Client: The target is a DUF4406 domain-containing protein from Bacteroidales: MKIYISLPISGHDIEQVEARCIFTAAMLQEQGHTPISPLELDHRDPEDYEAVIGTDITALLCCDAVYFCKDWETSRGCRLEYQAAKIYGKEIILEQ

The starting antibody Fv, numbered sequentially along each chain, is: VH: EVKLQQSGAELVKPGASVKLSCTASGFTYTYAVTHWVKQRPGQGLEWIGRITNYDGETKYDPKFQGKATITVDMYSNIAYLRLTSLTSEDTAVYYCGRSNSTTGLGLWGAGTTVTVSS VL: DIELTQSPSSVPVTLGESVSISCRSSTSLLEGAEYEILYWFLQRPGQSPQLLIYYVSNRASGVSDRFSGSGSGTDFTLRISRVEAGDFGVYYCLQLTKIPGTFGSGTKLEIK

Folding the sequences together gives this model.
Amino acid sequence: MKIYISLPISGHDIEQVEARCIFTAAMLQEQGHTPISPLELDHRDPEDYEAVIGTDITALLCCDAVYFCKDWETSRGCRLEYQAAKIYGKEIILEQ
Amino acid sequence: EVKLQQSGAELVKPGASVKLSCTASGFTYTYAVTHWVKQRPGQGLEWIGRITNYDGETKYDPKFQGKATITVDMYSNIAYLRLTSLTSEDTAVYYCGRSNSTTGLGLWGAGTTVTVSS
Amino acid sequence: DIELTQSPSSVPVTLGESVSISCRSSTSLLEGAEYEILYWFLQRPGQSPQLLIYYVSNRASGVSDRFSGSGSGTDFTLRISRVEAGDFGVYYCLQLTKIPGTFGSGTKLEIK
């Protein structure tokens, strides 16, 4: 399955965010899935906040499931992605 | 297939400034992180600092505070390292490296040699 | 600041032998951090650093399975089995768990 990884980014140490993505992706790959990381999406206009959000939601909607990392509820972006997953019937996987 | 192209060698006088560039080909990543590393002749590697594309946030080793300034132009996909008040201690090769959420800090430029000649 | 102490500083090795390189951190990389962000690099003469191992034990893409990383907390090891001619150069560990990032002092692997 293709699984989008949803995690808090803003306000966090990018080094730790990168690590969380790598370890989450490795776990999903070991389970036979294809992880999709928002950190690795190609944004044409990275300063355009709406375009960045749109690209992320597009990637999520192209997946079968969404994996929500811990503390996702504290992130506006993760909460938006949660609603998109619910509305469009994506499988929702919560860390731990 | 992604490459980091670093600017050419610099021969500069003490007290001058220099601005080095690191251009990433073939991608524009909101969350890309560029690191800068110094290596003096015959010496080990020193971490200078890093910058995130999306907000321009910088972190520096305190030893380089006031010496080094890291900036980025995300539209052209270029990161810069500016060195000021150059001395012979600044004679080194300067590398840029790019981290990502796939393999970490795996992409490196070939380095730019800066020679400060009195 | 976290200091990384590498040992040995130099090791002469015969082709085909195995070798281990140590990197010790002045402070546990698990203290106050969720992930141990410790890298191993090889720098061959006249070249830029090459990533071998990321996050303690993960091999970078295209890196031979002769390279393995292990450890936790303060004590980290890079093991190279069946050393080949292309393995000679200087090995560095790097931590980015806490800013500022810090490199180890380096371990030179040279032909015996």
């Amino acid at each position: 399955m293709k699984i989008y990884i949803s995690l808090p980014i803003s306000g966090h140490d990018i080094e730790q965010v990168e690590a969380r993505c790598i370890f989450t992706a490795a776990m999903l790959q070991e389970q036979g899935h294809t992880p999709i990381s928002p950190l690795e999406l190609d944004h044409r206009d990275p300063e355009d906040y709406e375009a960045v959000i749109g690209t992320d939601i597009t990637a999520l909607l192209c997946c079968d499931a969404v994996y929500f990392c811990k503390d996702w509820e504290t992130s506006r972006g993760c909460r938006l992605e949660y609603q998109a997953a619910k509305i469009y019937g994506k499988e929702i996987i919560l860390e731990q | 297939e992604v490459k980091l192209q670093q600017s050419g060698a610099e021969l500069v006088k003490p007290g001058a400034s220099v601005k080095l560039s690191c251009t990433a080909s073939g991608f524009t990543y909101t969350y890309a992180v560029t690191h800068w590393v110094k290596q003096r002749p015959g010496q080990g590697l020193e971490w200078i600092g890093r910058i995130t594309n999306y907000d321009g946030e910088t972190k520096y080793d305190p030893k380089f505070q006031g010496k080094a300034t890291i900036t980025v132009d995300m539209y052209s996909n270029i990161a810069y390292l500016r060195l000021t008040s150059l001395t012979s201690e600044d004679t080194a090769v300067y590398y840029c490296g790019r981290s990502n959420s796939t393999t970490g800090l795996g992409l490196w430029g070939a380095g730019t040699t800066v020679t400060v000649s009195s | 600041d976290i200091e990384l102490t590498q040992s040995p500083s130099s090791v002469p090795v015969t082709l085909g032998e195995s070798v281990s390189i140590s990197c010790r951190s002045s402070t546990s990389l698990l203290e106050g951090a969720e992930y141990e962000i410790l890298y191993w690099f090889l720098q061959r003469p006249g070249q830029s650093p090459q990533l071998l191992i990321y996050y303690v034990s993960n091999r970078a893409s295209g890196v031979s399975d002769r390279f393995s990383g292990s450890g936790s907390g303060t004590d980290f090891t890079l093991r190279i089995s069946r050393v080949e001619a292309g393995d000679f150069g200087v090995y560095y560990c790097l931590q980015l768990t806490k800013i500022p990032g810090t490199f180890g002092s380096g371990t030179k692997l040279e032909i015996k």

Consultant: Every structure and binding outcome here is computed, and none is measured.

Client: Does heavy-chain S101P, in CDR-H3, reduce affinity for the target?

Consultant: No, it raises predicted affinity and becomes the incumbent, the design we build on. Proline gives up serine's hydrogen bonds to target S37 and E40 but still packs against L39 and E40. Its ring may stiffen the loop in a useful shape.

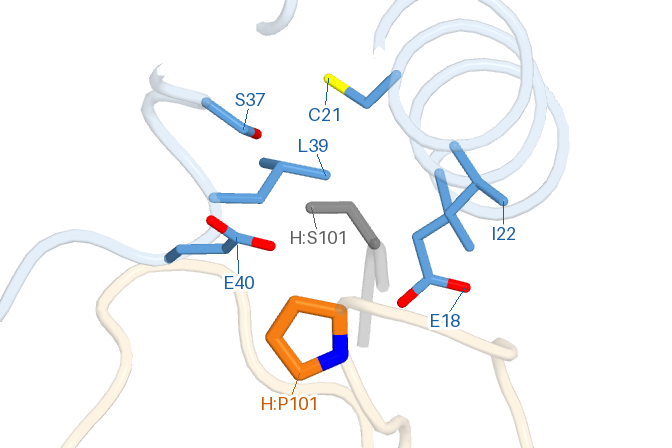
Heavy-chain S101P near target S37, L39 and E40, with the old side chain gray, the new orange and target residues blue. The close-ups each come from a single predicted structure, whose polar contacts are dashed; the description keeps to bonds found in a majority of the models.

Client: Rate heavy-chain F27N with light-chain Y35L as positive, negative or null.

Consultant: Null, most likely, so the incumbent stays. Asparagine loses phenylalanine's contacts with target E40, L41 and D42. Leucine preserves tyrosine's packing on target A19, R20 and F23, suggesting that a ring is optional there.

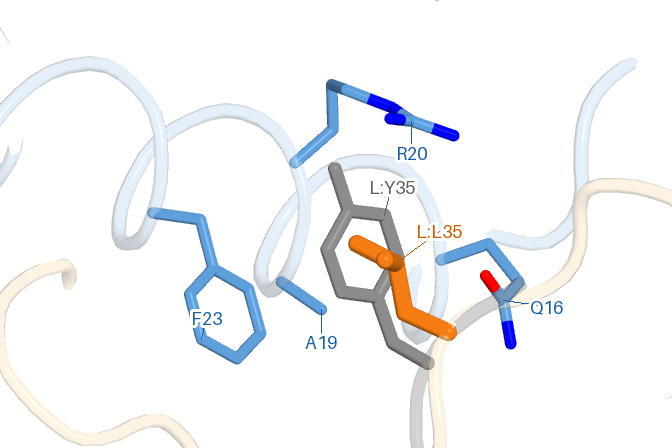
Light-chain Y35L beside target A19, R20 and F23.

Client: How would binding shift with heavy-chain R50N and T103I?

Consultant: It would likely weaken. Neutral asparagine cannot keep arginine's CDR-H2 salt bridge to target E15, the probable cost, since position 103 hardly reaches the target either way.

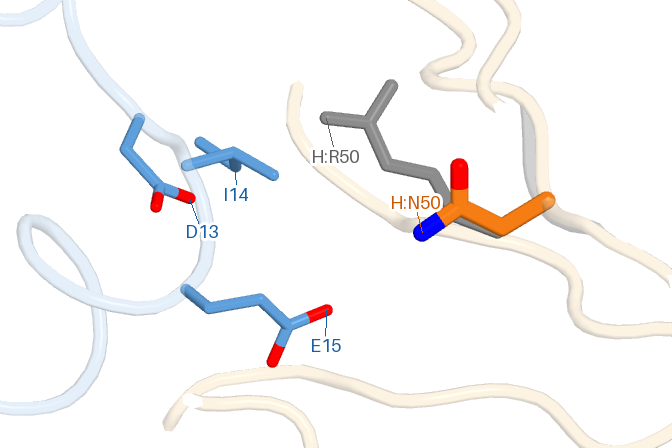
Heavy-chain R50N near target E15.

Client: Following heavy-chain Y54W and light-chain L96M, how does the binder compare with the incumbent?

Consultant: It is predicted to bind worse. Tryptophan trades a glancing contact with target P46 for packing on I14, while methionine, like leucine, just brushes target E15. These contacts don't explain the decline.

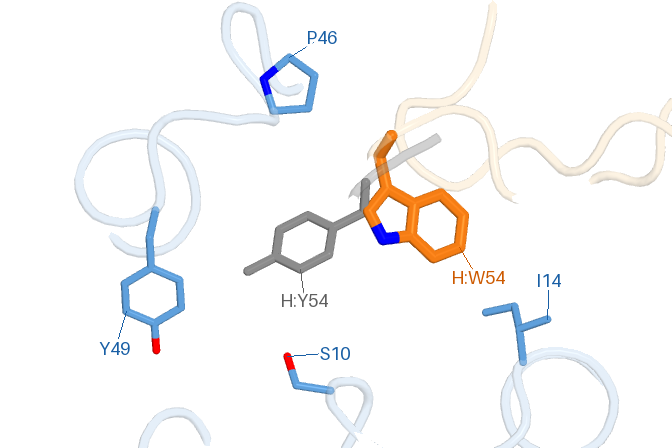
Heavy-chain Y54W with target I14 and P46.

Client: Do light-chain I37F and Y55F strengthen binding?

Consultant: No, predicted binding gets much weaker. Both keep their target partners: E15, Q16 and A19 for position 37, and A19, I22 and F23 for 55. However, light-chain E34 and Y35 lose backbone hydrogen bonds to target Q16. Added bulk may displace CDR-L1, though the missing hydroxyl could also matter.

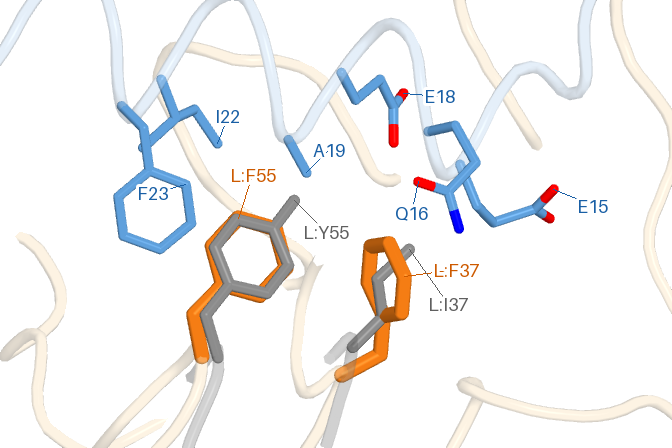
Light-chain I37F and Y55F by target Q16, A19, I22 and F23.

Client: Do heavy-chain Y29D and T102N weaken or strengthen binding?

Consultant: Neither; the prediction is steady, and we keep the incumbent. Aspartate loses tyrosine's packing on target E40, and position 102 remains peripheral, so neither original side chain seems essential.

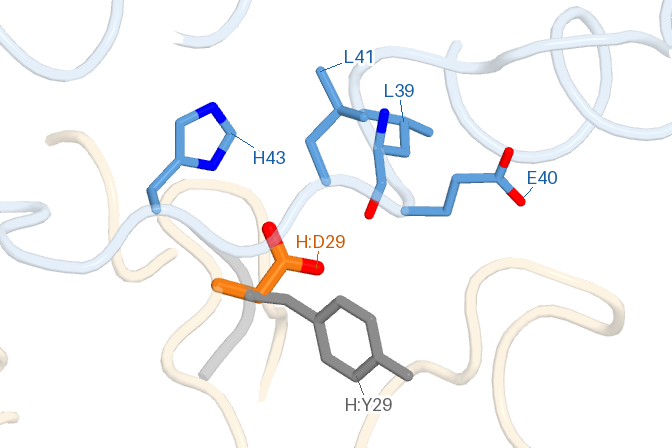
Heavy-chain Y29D near target L39 and E40.

Client: Do heavy-chain T30F and V33A, in CDR-H1, reduce affinity?

Consultant: No, predicted affinity rises, and both carry forward. Phenylalanine sacrifices a hydrogen bond to target H43 but extends the packing on H43 and P46 to hydrophobic V52. Alanine eases away from target I14. Heavy-chain T28 gains hydrogen bonds to target D42 and H43, and heavy-chain Y31 to target D56. The loop may sit better, though neither replacement earns sole credit.

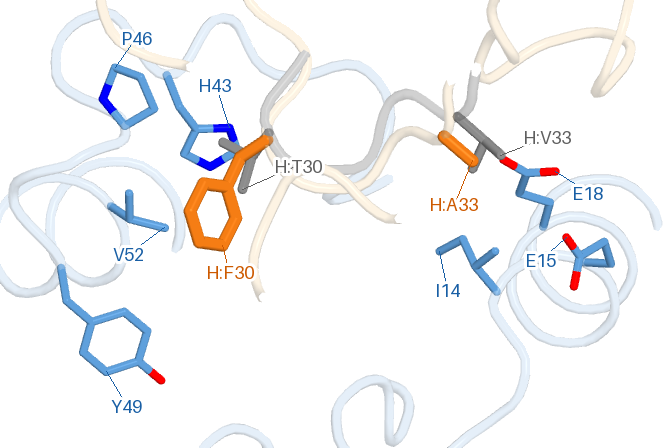
Heavy-chain T30F and V33A with target I14, H43, P46 and V52.

Client: How do you rate heavy-chain F30V with Y31K?

Consultant: Negative, most likely. Valine falls short of target V52. Lysine turns the hydrogen bond with target D56 into a salt bridge but loses tyrosine's packing on P38 and H43. Charge apparently cannot make up for the two rings.

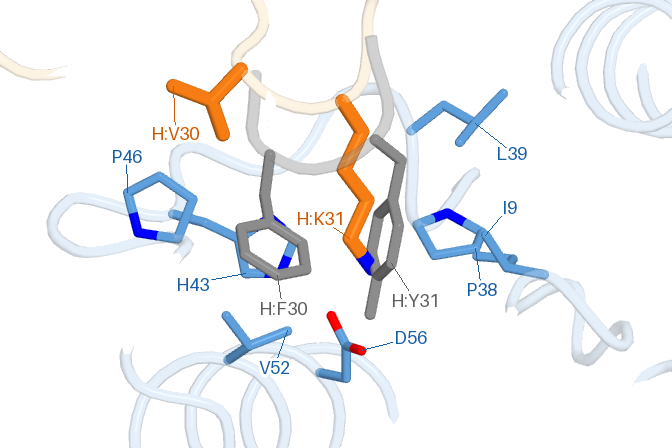
Heavy-chain F30V and Y31K with target P38, H43, V52 and D56.

Client: What would heavy-chain P101S and T103N do to binding?

Consultant: They would likely weaken it. Serine recovers its hydrogen bonds to target S37 and E40, while position 103 still only grazes target I22. As in the first round, proline seems worth more than those bonds.

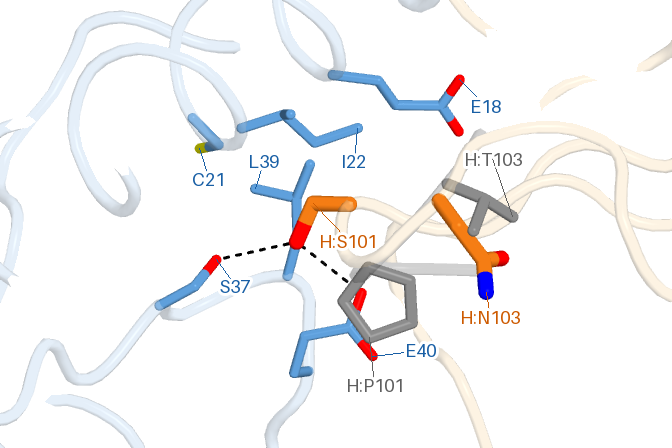
Heavy-chain P101S and T103N near target I22, S37 and E40.

Client: How does the binder compare after heavy-chain T102S and light-chain I99A?

Consultant: It is expected to bind comparably, leaving the incumbent in place. Serine skims target I22 as threonine does, and alanine loses only a faint contact with target E15. Trimming these fringe positions appears harmless.

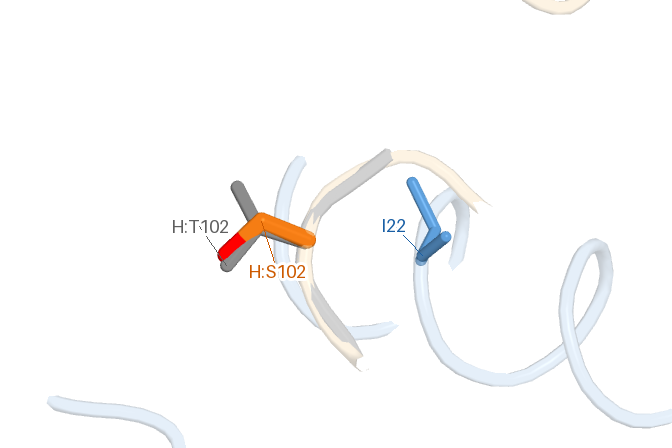
Heavy-chain T102S beside target I22.

Client: Do heavy-chain R50A and light-chain Y55R strengthen binding?

Consultant: No, modelled binding weakens sharply. Alanine abandons the salt bridge to target E15. The new arginine loses tyrosine's contact with target F23 and puts a charge against nonpolar A19 and I22. Either could be costly.

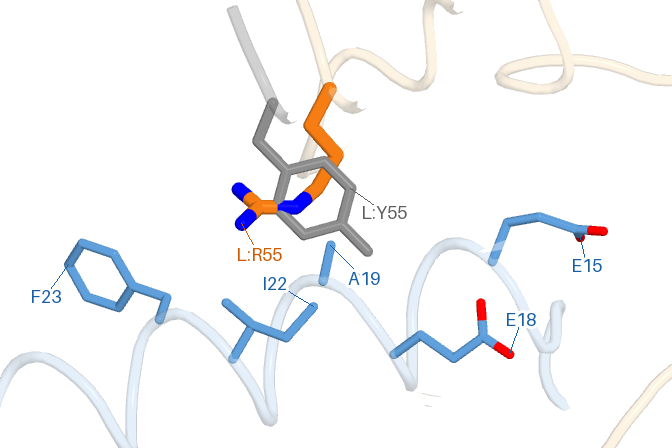
Light-chain Y55R facing target A19, I22 and F23.

Client: Do heavy-chain T28I and S99D weaken or strengthen it?

Consultant: Neither, by prediction, so neither is kept. Isoleucine retains the backbone hydrogen bonds to target D42 and H43 and adds packing on R44. Aspartate swaps serine's hydrogen bond to target E18 for a like-charge encounter. A gain and a loss may cancel.

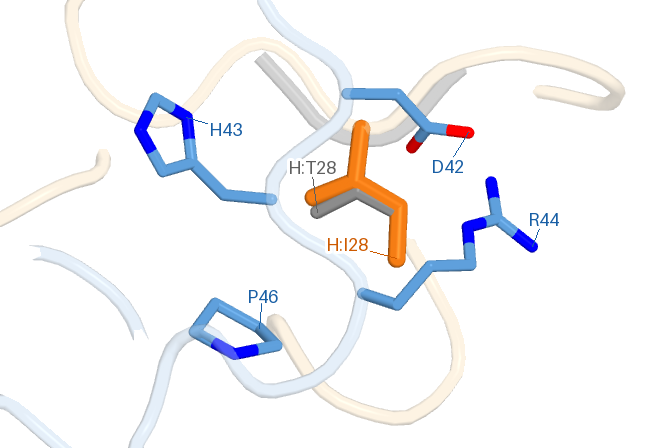
Heavy-chain T28I beside target D42, H43 and R44.

Client: Do heavy-chain F30I and P101S reduce affinity?

Consultant: Yes, they reduce predicted affinity. Both keep their packing partners, but heavy-chain Y31 slips off target P38 and H43. Serine makes no steady hydrogen bonds this time, and losing proline may be explanation enough.

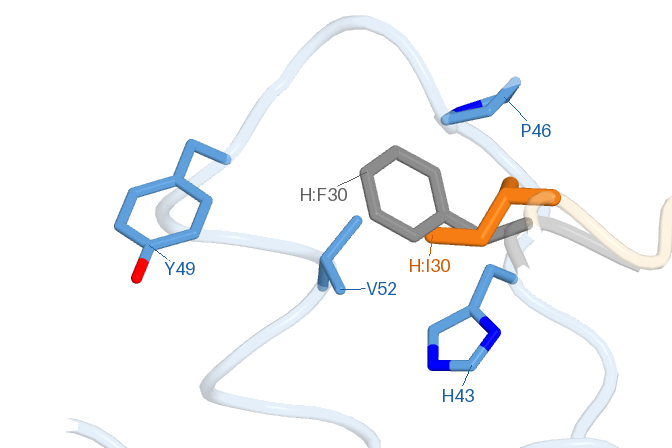
Heavy-chain F30I with target H43, P46 and V52.

Client: What is your rating for heavy-chain T52S and G56K, in CDR-H2?

Consultant: Positive, most likely, and this becomes the incumbent. Lysine forms a salt bridge with target E47, where glycine has no steady contact. Serine settles against target I14, which threonine only grazes, and heavy-chain A33 and R50 pack there too. Both charge pairing and a closer fit may contribute.

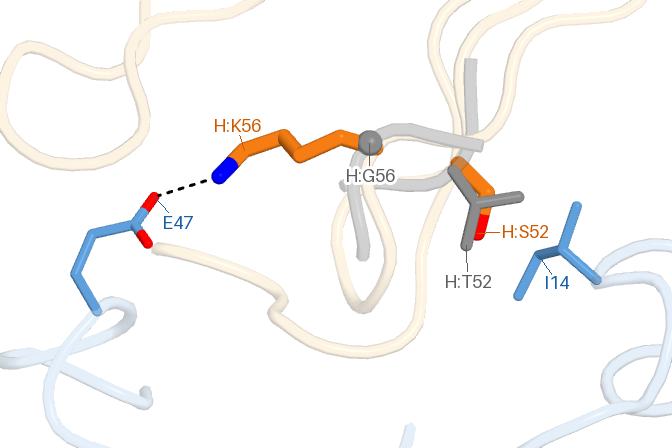
Heavy-chain T52S and G56K with target I14 and E47.

Client: How would binding respond to heavy-chain A33V and G104Y?

Consultant: It would likely weaken greatly. Valine packs on target I14 as alanine does, and tyrosine gains packing on I22, but CDR-H1 loses hydrogen bonds to target D42, H43 and D56. Extra bulk may pry that loop away.

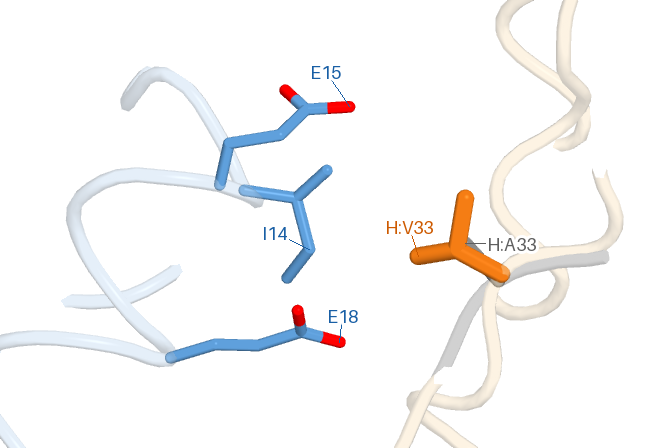
Heavy-chain A33V beside target I14.

Client: How does heavy-chain T102A with light-chain L96Y compare with the incumbent?

Consultant: It is predicted to bind far worse. Alanine stays peripheral, and tyrosine meets target E15 as leucine does, yet heavy-chain T28 loses its hold on target H43 and P46. Earlier tolerance at 102 points tentatively to the bulky tyrosine.

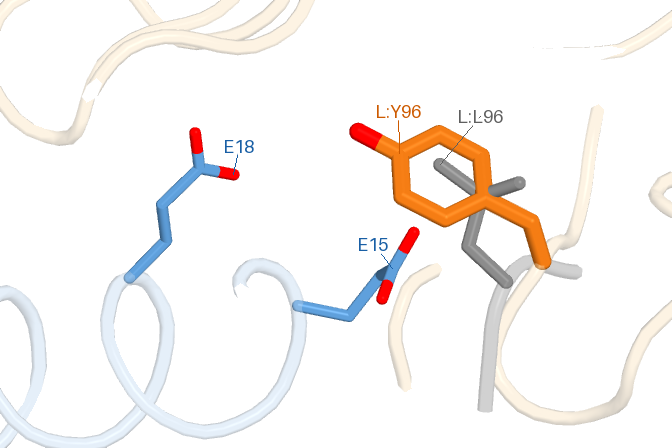
Light-chain L96Y near target E15 and E18.

Client: Do heavy-chain A33F and light-chain Y55G strengthen binding?

Consultant: No, computed binding falls steeply. Glycine forfeits all of tyrosine's packing on target A19, I22 and F23. Phenylalanine reaches target E18 as well as I14, but heavy-chain R50 loses I14 and heavy-chain Y31 loses target D56, perhaps through crowding.

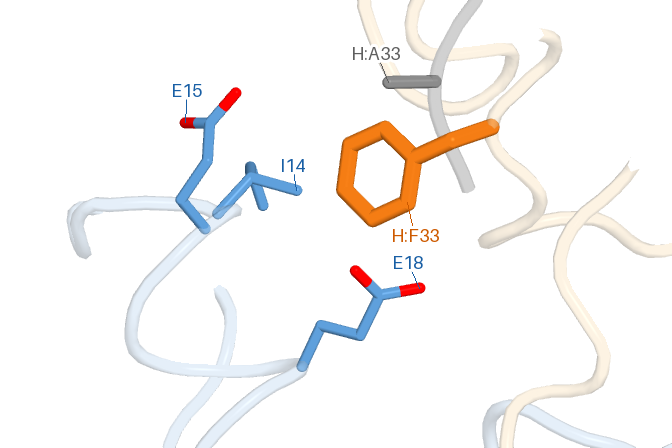
Heavy-chain A33F with target I14 and E18.

Client: Do heavy-chain T103I and light-chain Y55L weaken or strengthen binding?

Consultant: They weaken it, as predicted by the modelling. Position 103 remains marginal, and leucine keeps tyrosine's target partners A19, I22 and F23, but heavy-chain A33 and R50 come off target I14. Leucine may seat the binder differently from the flat ring.

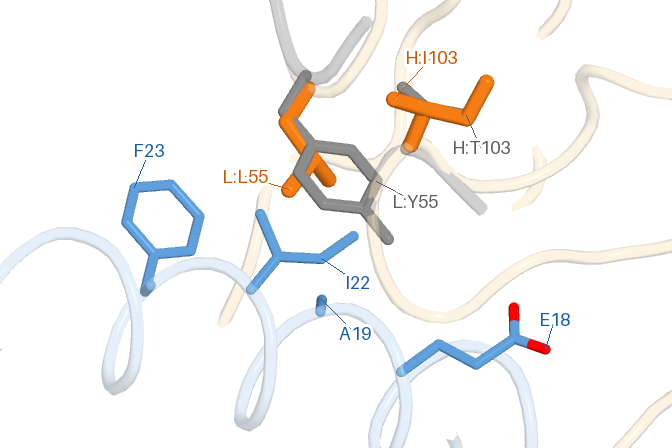
Light-chain Y55L and heavy-chain T103I near target A19, I22 and F23.

Client: Which design is best overall?

Consultant: The one with heavy-chain T30F, V33A, T52S, G56K and S101P, predicted to bind far better than the start: VH: EVKLQQSGAELVKPGASVKLSCTASGFTYFYAATHWVKQRPGQGLEWIGRISNYDKETKYDPKFQGKATITVDMYSNIAYLRLTSLTSEDTAVYYCGRSNPTTGLGLWGAGTTVTVSS VL: DIELTQSPSSVPVTLGESVSISCRSSTSLLEGAEYEILYWFLQRPGQSPQLLIYYVSNRASGVSDRFSGSGSGTDFTLRISRVEAGDFGVYYCLQLTKIPGTFGSGTKLEIK

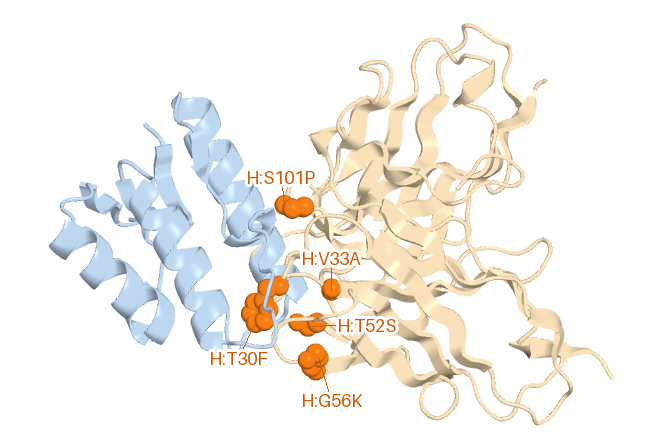
The final complex, with the target pale blue, the binder pale orange and changed side chains as orange spheres.

Client: What does this target want from a binder?

Consultant: The predictions favor heavy-chain aromatics at 30, against target H43, P46 and V52, and at 31, packing around target L39 and hydrogen bonding to D56. They favor heavy-chain proline at 101, small residues at 33 and 52 beside target I14, and positive charges at 50 and 56 for target E15 and E47. Light-chain Y55 seems best left on target A19, I22 and F23.

They argue against removing those rings, charges or the proline, and against extra bulk at heavy-chain 33 and 104 or light-chain 37 and 96. Only S101P is isolated, so the other preferences are inferred from paired replacements.